# Redesigning a minibinder against a Polyangium DUF1906 domain protein

The target is a DUF1906 domain-containing protein from Polyangium.

Target sequence: MGSGRIIHFSPGTVGVDKTGAPIPSGSAKQLYGLGYRFALRGIGVPNVASSQAGQLTASELAGLFGAGLAVSLFQLNFLQRTIDAAQGTADANYLVEQAQAFGFPQNTGFTLWFDLEGSMAGASAGPLLDYVNAWAAAVTAGGFAAGIYTGKQSVLSGTAISNLPNDCAYWQAAQFLPYSMPARGYQMYQLYPAGRTIANIPVDVDVVQQDFLGGTTPFLGSASTSA

Starting design, the first reference: SEEIQLRLDKVYSQMQHASLKERYILRKATPKSDSERVEKINKGFNELLKDQIDLFKEFDKKIKESDDVEKVFEELEKKFKEIYNEKVEEILS

Structure prediction before any mutation:
Amino acid sequence: MGSGRIIHFSPGTVGVDKTGAPIPSGSAKQLYGLGYRFALRGIGVPNVASSQAGQLTASELAGLFGAGLAVSLFQLNFLQRTIDAAQGTADANYLVEQAQAFGFPQNTGFTLWFDLEGSMAGASAGPLLDYVNAWAAAVTAGGFAAGIYTGKQSVLSGTAISNLPNDCAYWQAAQFLPYSMPARGYQMYQLYPAGRTIANIPVDVDVVQQDFLGGTTPFLGSASTSA
Amino acid sequence: SEEIQLRLDKVYSQMQHASLKERYILRKATPKSDSERVEKINKGFNELLKDQIDLFKEFDKKIKESDDVEKVFEELEKKFKEIYNEKVEEILS
Repeated sequence: MGSGRIIHFSPGTVGVDKTGAPIPSGSAKQLYGLGYRFALRGIGVPNVASSQAGQLTASELAGLFGAGLAVSLFQLNFLQRTIDAAQGTADANYLVEQAQAFGFPQNTGFTLWFDLEGSMAGASAGPLLDYVNAWAAAVTAGGFAAGIYTGKQSVLSGTAISNLPNDCAYWQAAQFLPYSMPARGYQMYQLYPAGRTIANIPVDVDVVQQDFLGGTTPFLGSASTSA
Repeated sequence: SEEIQLRLDKVYSQMQHASLKERYILRKATPKSDSERVEKINKGFNELLKDQIDLFKEFDKKIKESDDVEKVFEELEKKFKEIYNEKVEEILS
């Protein structure tokens, strides 16, 4: 697998994101043939086995690269834990460790994403904000850029999300209004409707974009992956 | 076809981005203390983005039923411009 190649796709380039079961290599090839260029896959949280069962695998990553797809990561969210700053740090450290194990490059500005959406709905806004701030700080301390998937989260206002102190990048969820829009805008849009079936697998469709500060999100490819 | 669906997805993304950029510009020009104008801008663009979702759903069906794809995309662009211009005018009024 050699040294990976960091890719910033042109605005308008499409890819998919998927939770749960791995993307089969046959489906990955079909996605590439249809014009999709990247896939985002989940990483679990520490000490929650069910979250880890649905995360990226090494053989899946090899298959995605073999199909010509570039890859990025998002951390799955889980509410069956105390939501506080300590948990945010622990979750981020796990994500950073997994990203390194999969060969994602530290100290390059590579973005790791947090899935901030409705499964966090049981948390109070204060503790959730403490969680997200600690998570972003730990991702940054781990040598990555922090990104937030802005799902249908009802407890954090758009102002609160816009003012996260670690200068996060943003990825817009498909199903809901951009009512919570961060001031810098989005580097990626998940398109309505969510939960499409493409290449015989359930996926969401995403489009990369340049945000209003000029930022774009990177993806990891193999040496032969095209931009 | 799946190639045509991808083209539709890209057009939809461009429409959404343009609307969010305009919201950004207007919000940046509006003092936070002017809560009535802030709410008018937020509400207006939320309505526009809902209308864009409905437009996308309409044209997703039209594409699947059409034998003239280019005409469908031309109609989509026209309708997007109509709802966009009307809503922005309303917000600025």

Nobody measured binding here: the structures and the effects of every mutation are the output of a structure prediction model.

## 1. L20S

L20S, in the middle of the binder's helix 1, was predicted to weaken binding. In the reference, Leu20 sat against the target's Met181, Tyr186 and Tyr189, a largely greasy patch. With Ser20 the model no longer placed the binder with confidence, so there are no new contacts to compare. Serine is small and polar, and probably could not replace the hydrophobic surface that leucine had buried. The starting design remained the reference.

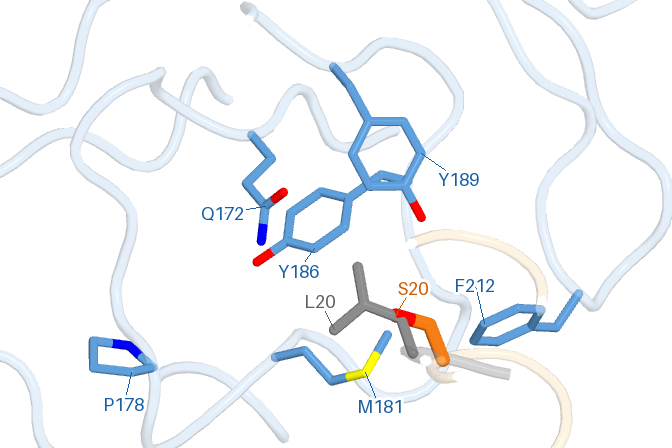
Close-up of L20S, with the old side chain in gray, the new one in orange and target residues including Met181, Tyr186 and Tyr189 in blue. Here and below, any dashes link polar atoms that lie close in one sampled model; the description keeps to bonds found in a majority of the models.

## 2. Q16Y/H17N

Changing two neighbors in helix 1, Q16Y/H17N ranked lower than the reference. Gln16 had hydrogen-bonded to the target's Gln172, while His17 had hydrogen-bonded to Tyr189 and rested on Tyr189 and Gln209. Neither replacement came with a pose that could be trusted. The likely cost was the loss of these polar contacts, but the result cannot be divided between the two mutations. The reference did not change.

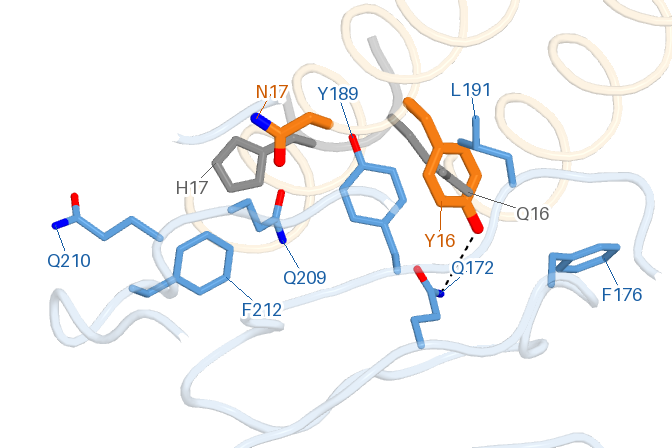
Close-up of Q16Y/H17N, with the target's Gln172, Tyr189 and Gln209 among the residues drawn.

## 3. L6I

L6I, near the start of helix 1, was strongly favored by the calculation, and it became the new reference. Leu6 had touched the target's Val14, Gly35 and Tyr36. Ile6 kept Val14 and Tyr36 but not Gly35, and the binder's Glu2 gained a hydrogen bond to Tyr36. The two side chains are equally greasy and differ only in shape, so isoleucine may simply fit this spot better. The contacts alone do not account for so large a gain.

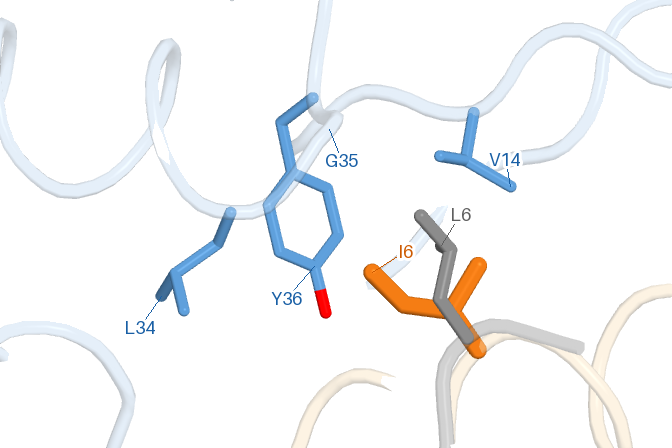
Close-up of L6I, with the target's Val14, Leu34, Gly35 and Tyr36.

## 4. E2H/I6V

With E2H/I6V, computed binding went down. His2 kept Glu2's contact with the target's Leu34 and its hydrogen bond to Tyr36, and also touched the Tyr36 side chain and Ile198. Val6 still met Val14 and Tyr36, as Ile6 had. On contacts alone, this design looks no poorer than the reference. Valine is slightly smaller than isoleucine and may fill the site less well, but the swap at position 2 could equally be to blame. Glu2 and Ile6 stayed in the reference.

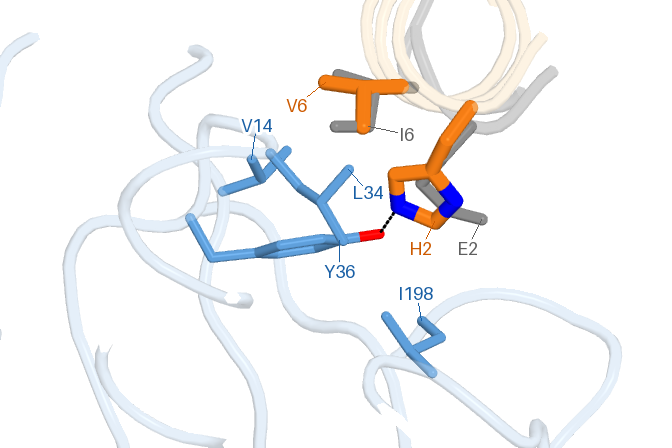
Close-up of E2H/I6V, with the target's Val14, Leu34, Tyr36 and Ile198.

## 5. Y24I

Y24I, further along helix 1, was predicted to weaken binding severely. Tyr24 lay against the target's Phe212. Ile24 reached Phe212 too, and added Met181, yet the distant hydrogen bond between the binder's Glu2 and Tyr36 disappeared. Isoleucine is hydrophobic but lacks tyrosine's broad aromatic ring, which probably suits a phenylalanine neighbor better. The reference kept Tyr24.

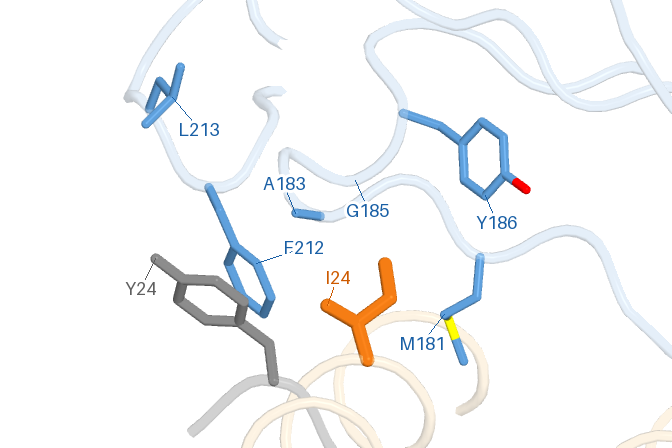
Close-up of Y24I, with the target's Met181, Ala183 and Phe212 among the residues drawn.

## 6. K21S

K21S, also in helix 1, ranked far lower than the reference. Lys21 ran along the target's Phe212, and Ser21 still touched that residue. Elsewhere, Glu2 again lost its hydrogen bond to Tyr36. The contact survived in name, but serine's short side chain probably covers much less of the phenylalanine than lysine's long carbon chain does. Lys21 was retained.

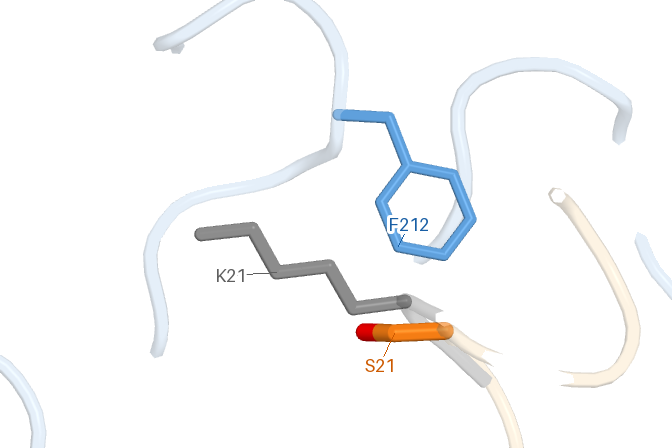
Close-up of K21S beside the target's Phe212.

## 7. N46L

N46L, in helix 2, left computed binding about where it was. Asn46 had rested on the target's Pro178 and Tyr179, and its side chain had hydrogen-bonded to the backbone of Tyr179. Leu46 kept only the contact with Pro178, while the binder's Lys57 gained a hydrogen bond to Tyr192. These losses and gains may roughly cancel. With no improvement to carry forward, the reference kept Asn46.

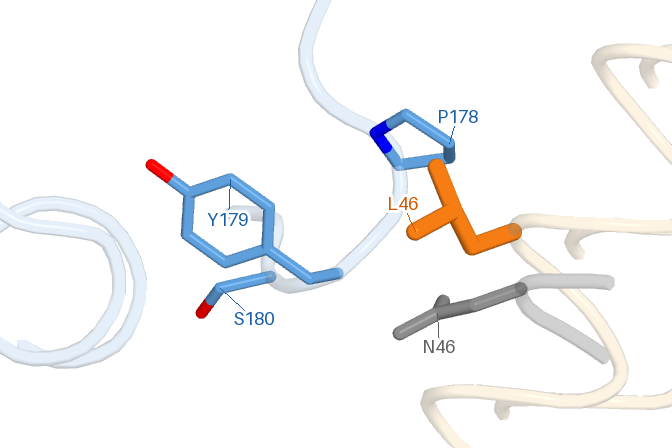
Close-up of N46L, with the target's Pro178, Tyr179 and Ser180.

## 8. Y24H/K57D

Y24H/K57D paired a helix 1 mutation with one in helix 2, and the calculation disfavored it. His24 still touched the target's Phe212. Asp57 stayed against Tyr192, as Lys57 had, and also hydrogen-bonded to it, while Glu2 lost its bond to Tyr36. Histidine has a smaller ring than tyrosine and may cover Phe212 less fully, but the charge reversal at position 57 could also have contributed. Neither mutation was carried forward.

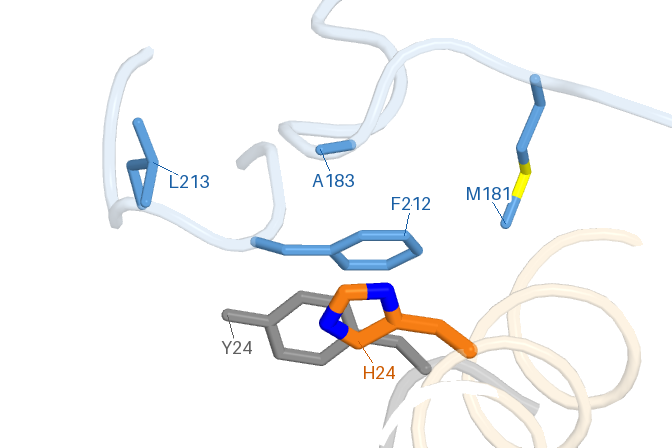
Close-up of Y24H, with the target's Met181, Ala183, Phe212 and Leu213.

## 9. E2R/Y24H

E2R/Y24H, with both changes in helix 1, was predicted to bind much more weakly than the reference. Arg2 touched the target's Leu34, Tyr36 and Ile198, but the hydrogen bond that Glu2 had made to Tyr36 was gone. His24 remained on Phe212, and the binder's Tyr12 picked up a contact with Leu191. Replacing an acidic side chain with a basic one may have cost the polar contact with Tyr36, though the share owed to Y24H is unknown. The reference stood.

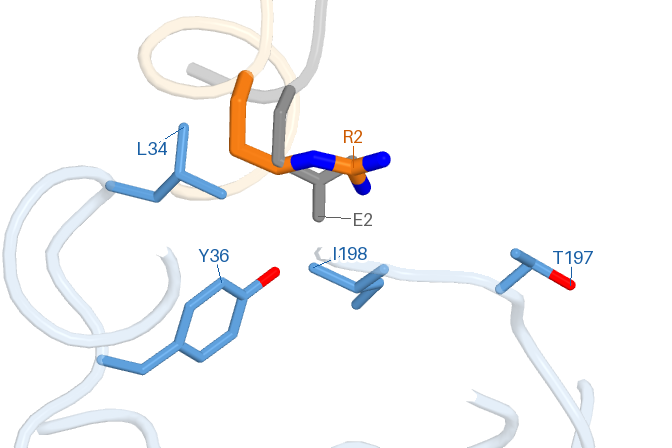
Close-up of E2R, with the target's Leu34, Tyr36, Thr197 and Ile198.

## 10. L49F/D60E

L49F/D60E, both in helix 2, ranked lower. In the reference, neither Leu49 nor Asp60 had a lasting contact with the target. Phe49 reached the target's Phe176, Glu60 still met nothing, and Lys57 gained a hydrogen bond to Tyr192. The contacts therefore improved on paper while the prediction got worse, and nothing in them explains why. Both mutations were dropped.

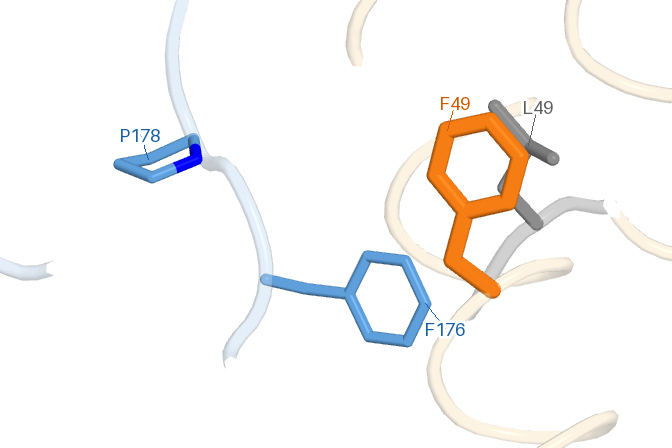
Close-up of L49F, with the target's Phe176 and Pro178.

## 11. I4V/Q5E

I4V/Q5E, near the start of helix 1, sent computed binding down. Ile4 had no lasting contact with the target, and neither did Val4. Gln5 had only grazed Arg196, and Glu5 lost even that, despite carrying a charge that should attract arginine. Glu2's hydrogen bond to Tyr36 was also lost. That loss may have mattered, but the contacts do not show which mutation caused it. The reference was unchanged.

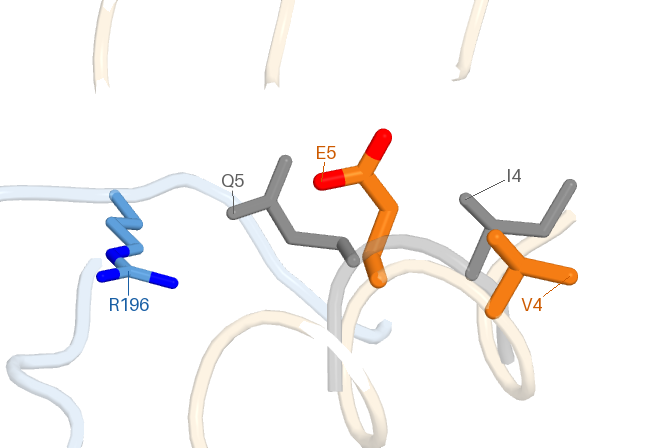
Close-up of I4V/Q5E near the target's Arg196.

## 12. L49F/F56D

L49F/F56D, another helix 2 pair, was predicted to weaken binding. Phe49 again touched the target's Phe176. Phe56 had lain against Tyr192, whereas Asp56 made only a marginal contact there. Trading an aromatic ring for a small charged group beside a tyrosine is a plausible cause, although L49F may have added to the loss. Leu49 and Phe56 stayed.

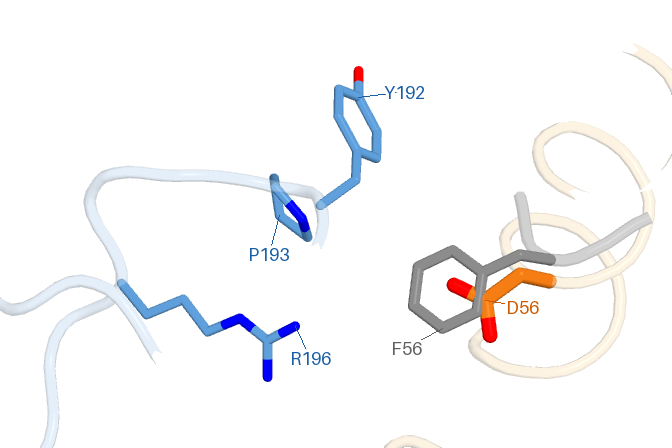
Close-up of F56D, with the target's Tyr192, Pro193 and Arg196.

## 13. E2D/I6D

E2D/I6D, at the start of helix 1, was heavily disfavored by the calculation. Glu2 had touched the target's Leu34 and hydrogen-bonded to Tyr36, and Ile6 had rested on Val14 and Tyr36. The model gave no reliable placement for either aspartate. A charged side chain at position 6 would be poorly matched to Val14, which probably hurt, but the pair was not separated. The reference kept Glu2 and Ile6.

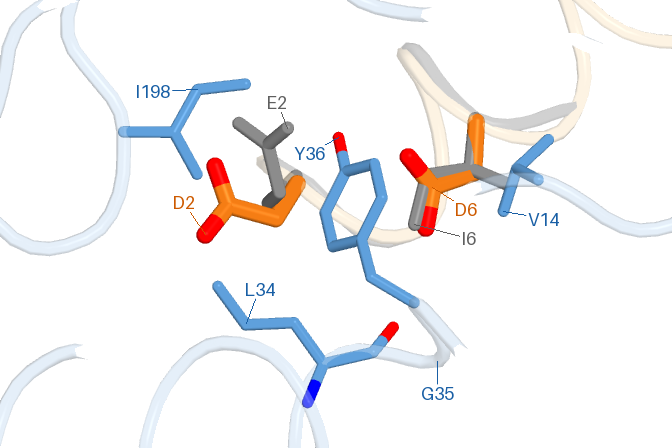
Close-up of E2D/I6D laid onto the earlier design's pose, with the target's Val14, Leu34, Gly35, Tyr36 and Ile198.

## 14. E3K/M15N

E3K/M15N, both in helix 1, was predicted to strengthen binding, and it became the new reference. Neither Glu3 nor Met15 had a lasting contact with the target. Lys3 made slight contact with Gly33 and Leu34, and Asn15 made none. Elsewhere, Tyr12 gained Leu191, while Gln16 lost its hydrogen bond to Gln172 and Leu20 its contact with Tyr186. So mixed a set of changes does not explain the gain or show which mutation produced it.

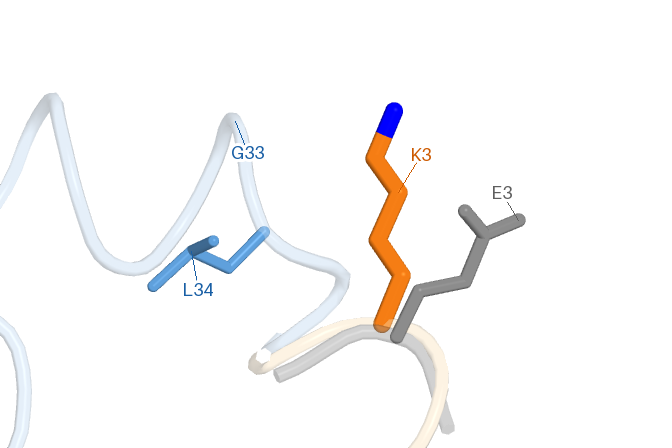
Close-up of E3K, with the target's Gly33 and Leu34.

## 15. S13I/R23V

S13I/R23V, again in helix 1, ranked higher than the reference and replaced it. Ser13 had touched only the target's Val207, while Ile13 met Tyr189, Leu191 and Val207. Arg23 gave up a side-chain hydrogen bond to the backbone of Pro178, and Val23 rested on Met181 instead. Gln16 regained its bond to Gln172, Leu20 returned to Tyr186, and His17's side chain bonded to the backbone of Gln210. Greasy side chains probably suit these largely hydrophobic neighbors, but the two mutations were not tested apart.

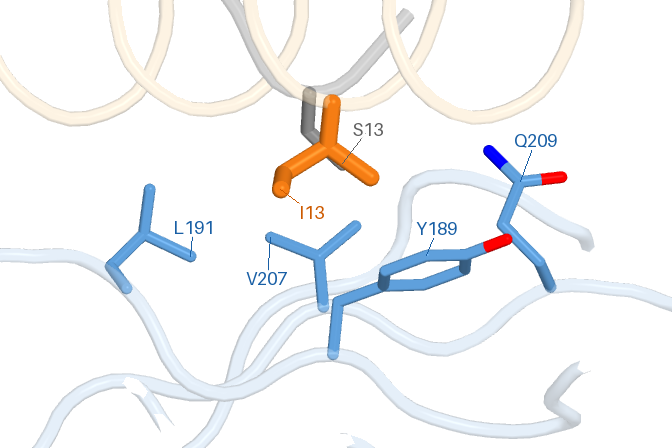
Close-up of S13I, with the target's Tyr189, Leu191, Val207 and Gln209.

## The final design

The last reference was the best design overall, and it ranked far above the start. It carries L6I, E3K, M15N, S13I and R23V.

Final design: SEKIQIRLDKVYIQNQHASLKEVYILRKATPKSDSERVEKINKGFNELLKDQIDLFKEFDKKIKESDDVEKVFEELEKKFKEIYNEKVEEILS

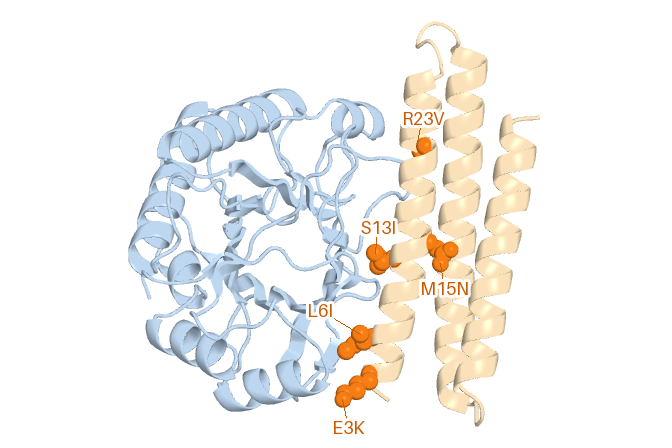
The whole final complex, with the target in pale blue, the binder in pale orange and the side chains that differ from the start as orange spheres.

## What this target wants from a binder

The predictions favor a binder whose helix 1 carries most of the interface, with helix 2 adding contacts at the edge.

Position 6 needs a greasy side chain against Val14 and Tyr36. Isoleucine clearly beat leucine, while valine and aspartate fared worse, each alongside a change at position 2. Glutamate is the safest choice at position 2, since histidine, arginine and aspartate all appeared in weaker designs, though never alone.

Leucine at 20 suits the patch formed by Met181, Tyr186 and Tyr189, where serine failed. Around Phe212, the predictions favor tyrosine at 24 and a long lysine at 21. Isoleucine at 13 and valine at 23 look promising as a pair. Gln16 and His17 supply polar contacts with Gln172 and Tyr189, and are best kept together. Asp9 forms a salt bridge with Arg196 that was never tested.

In helix 2, position 46 tolerated both asparagine and leucine. Phe56 seems worth keeping near Tyr192, and phenylalanine at 49 is best avoided, though both hints come from paired mutations.

Above all, avoid small polar or charged replacements where the binder meets greasy surface. A longer list of contacts is not enough to go on, because several designs gained contacts and still ranked lower.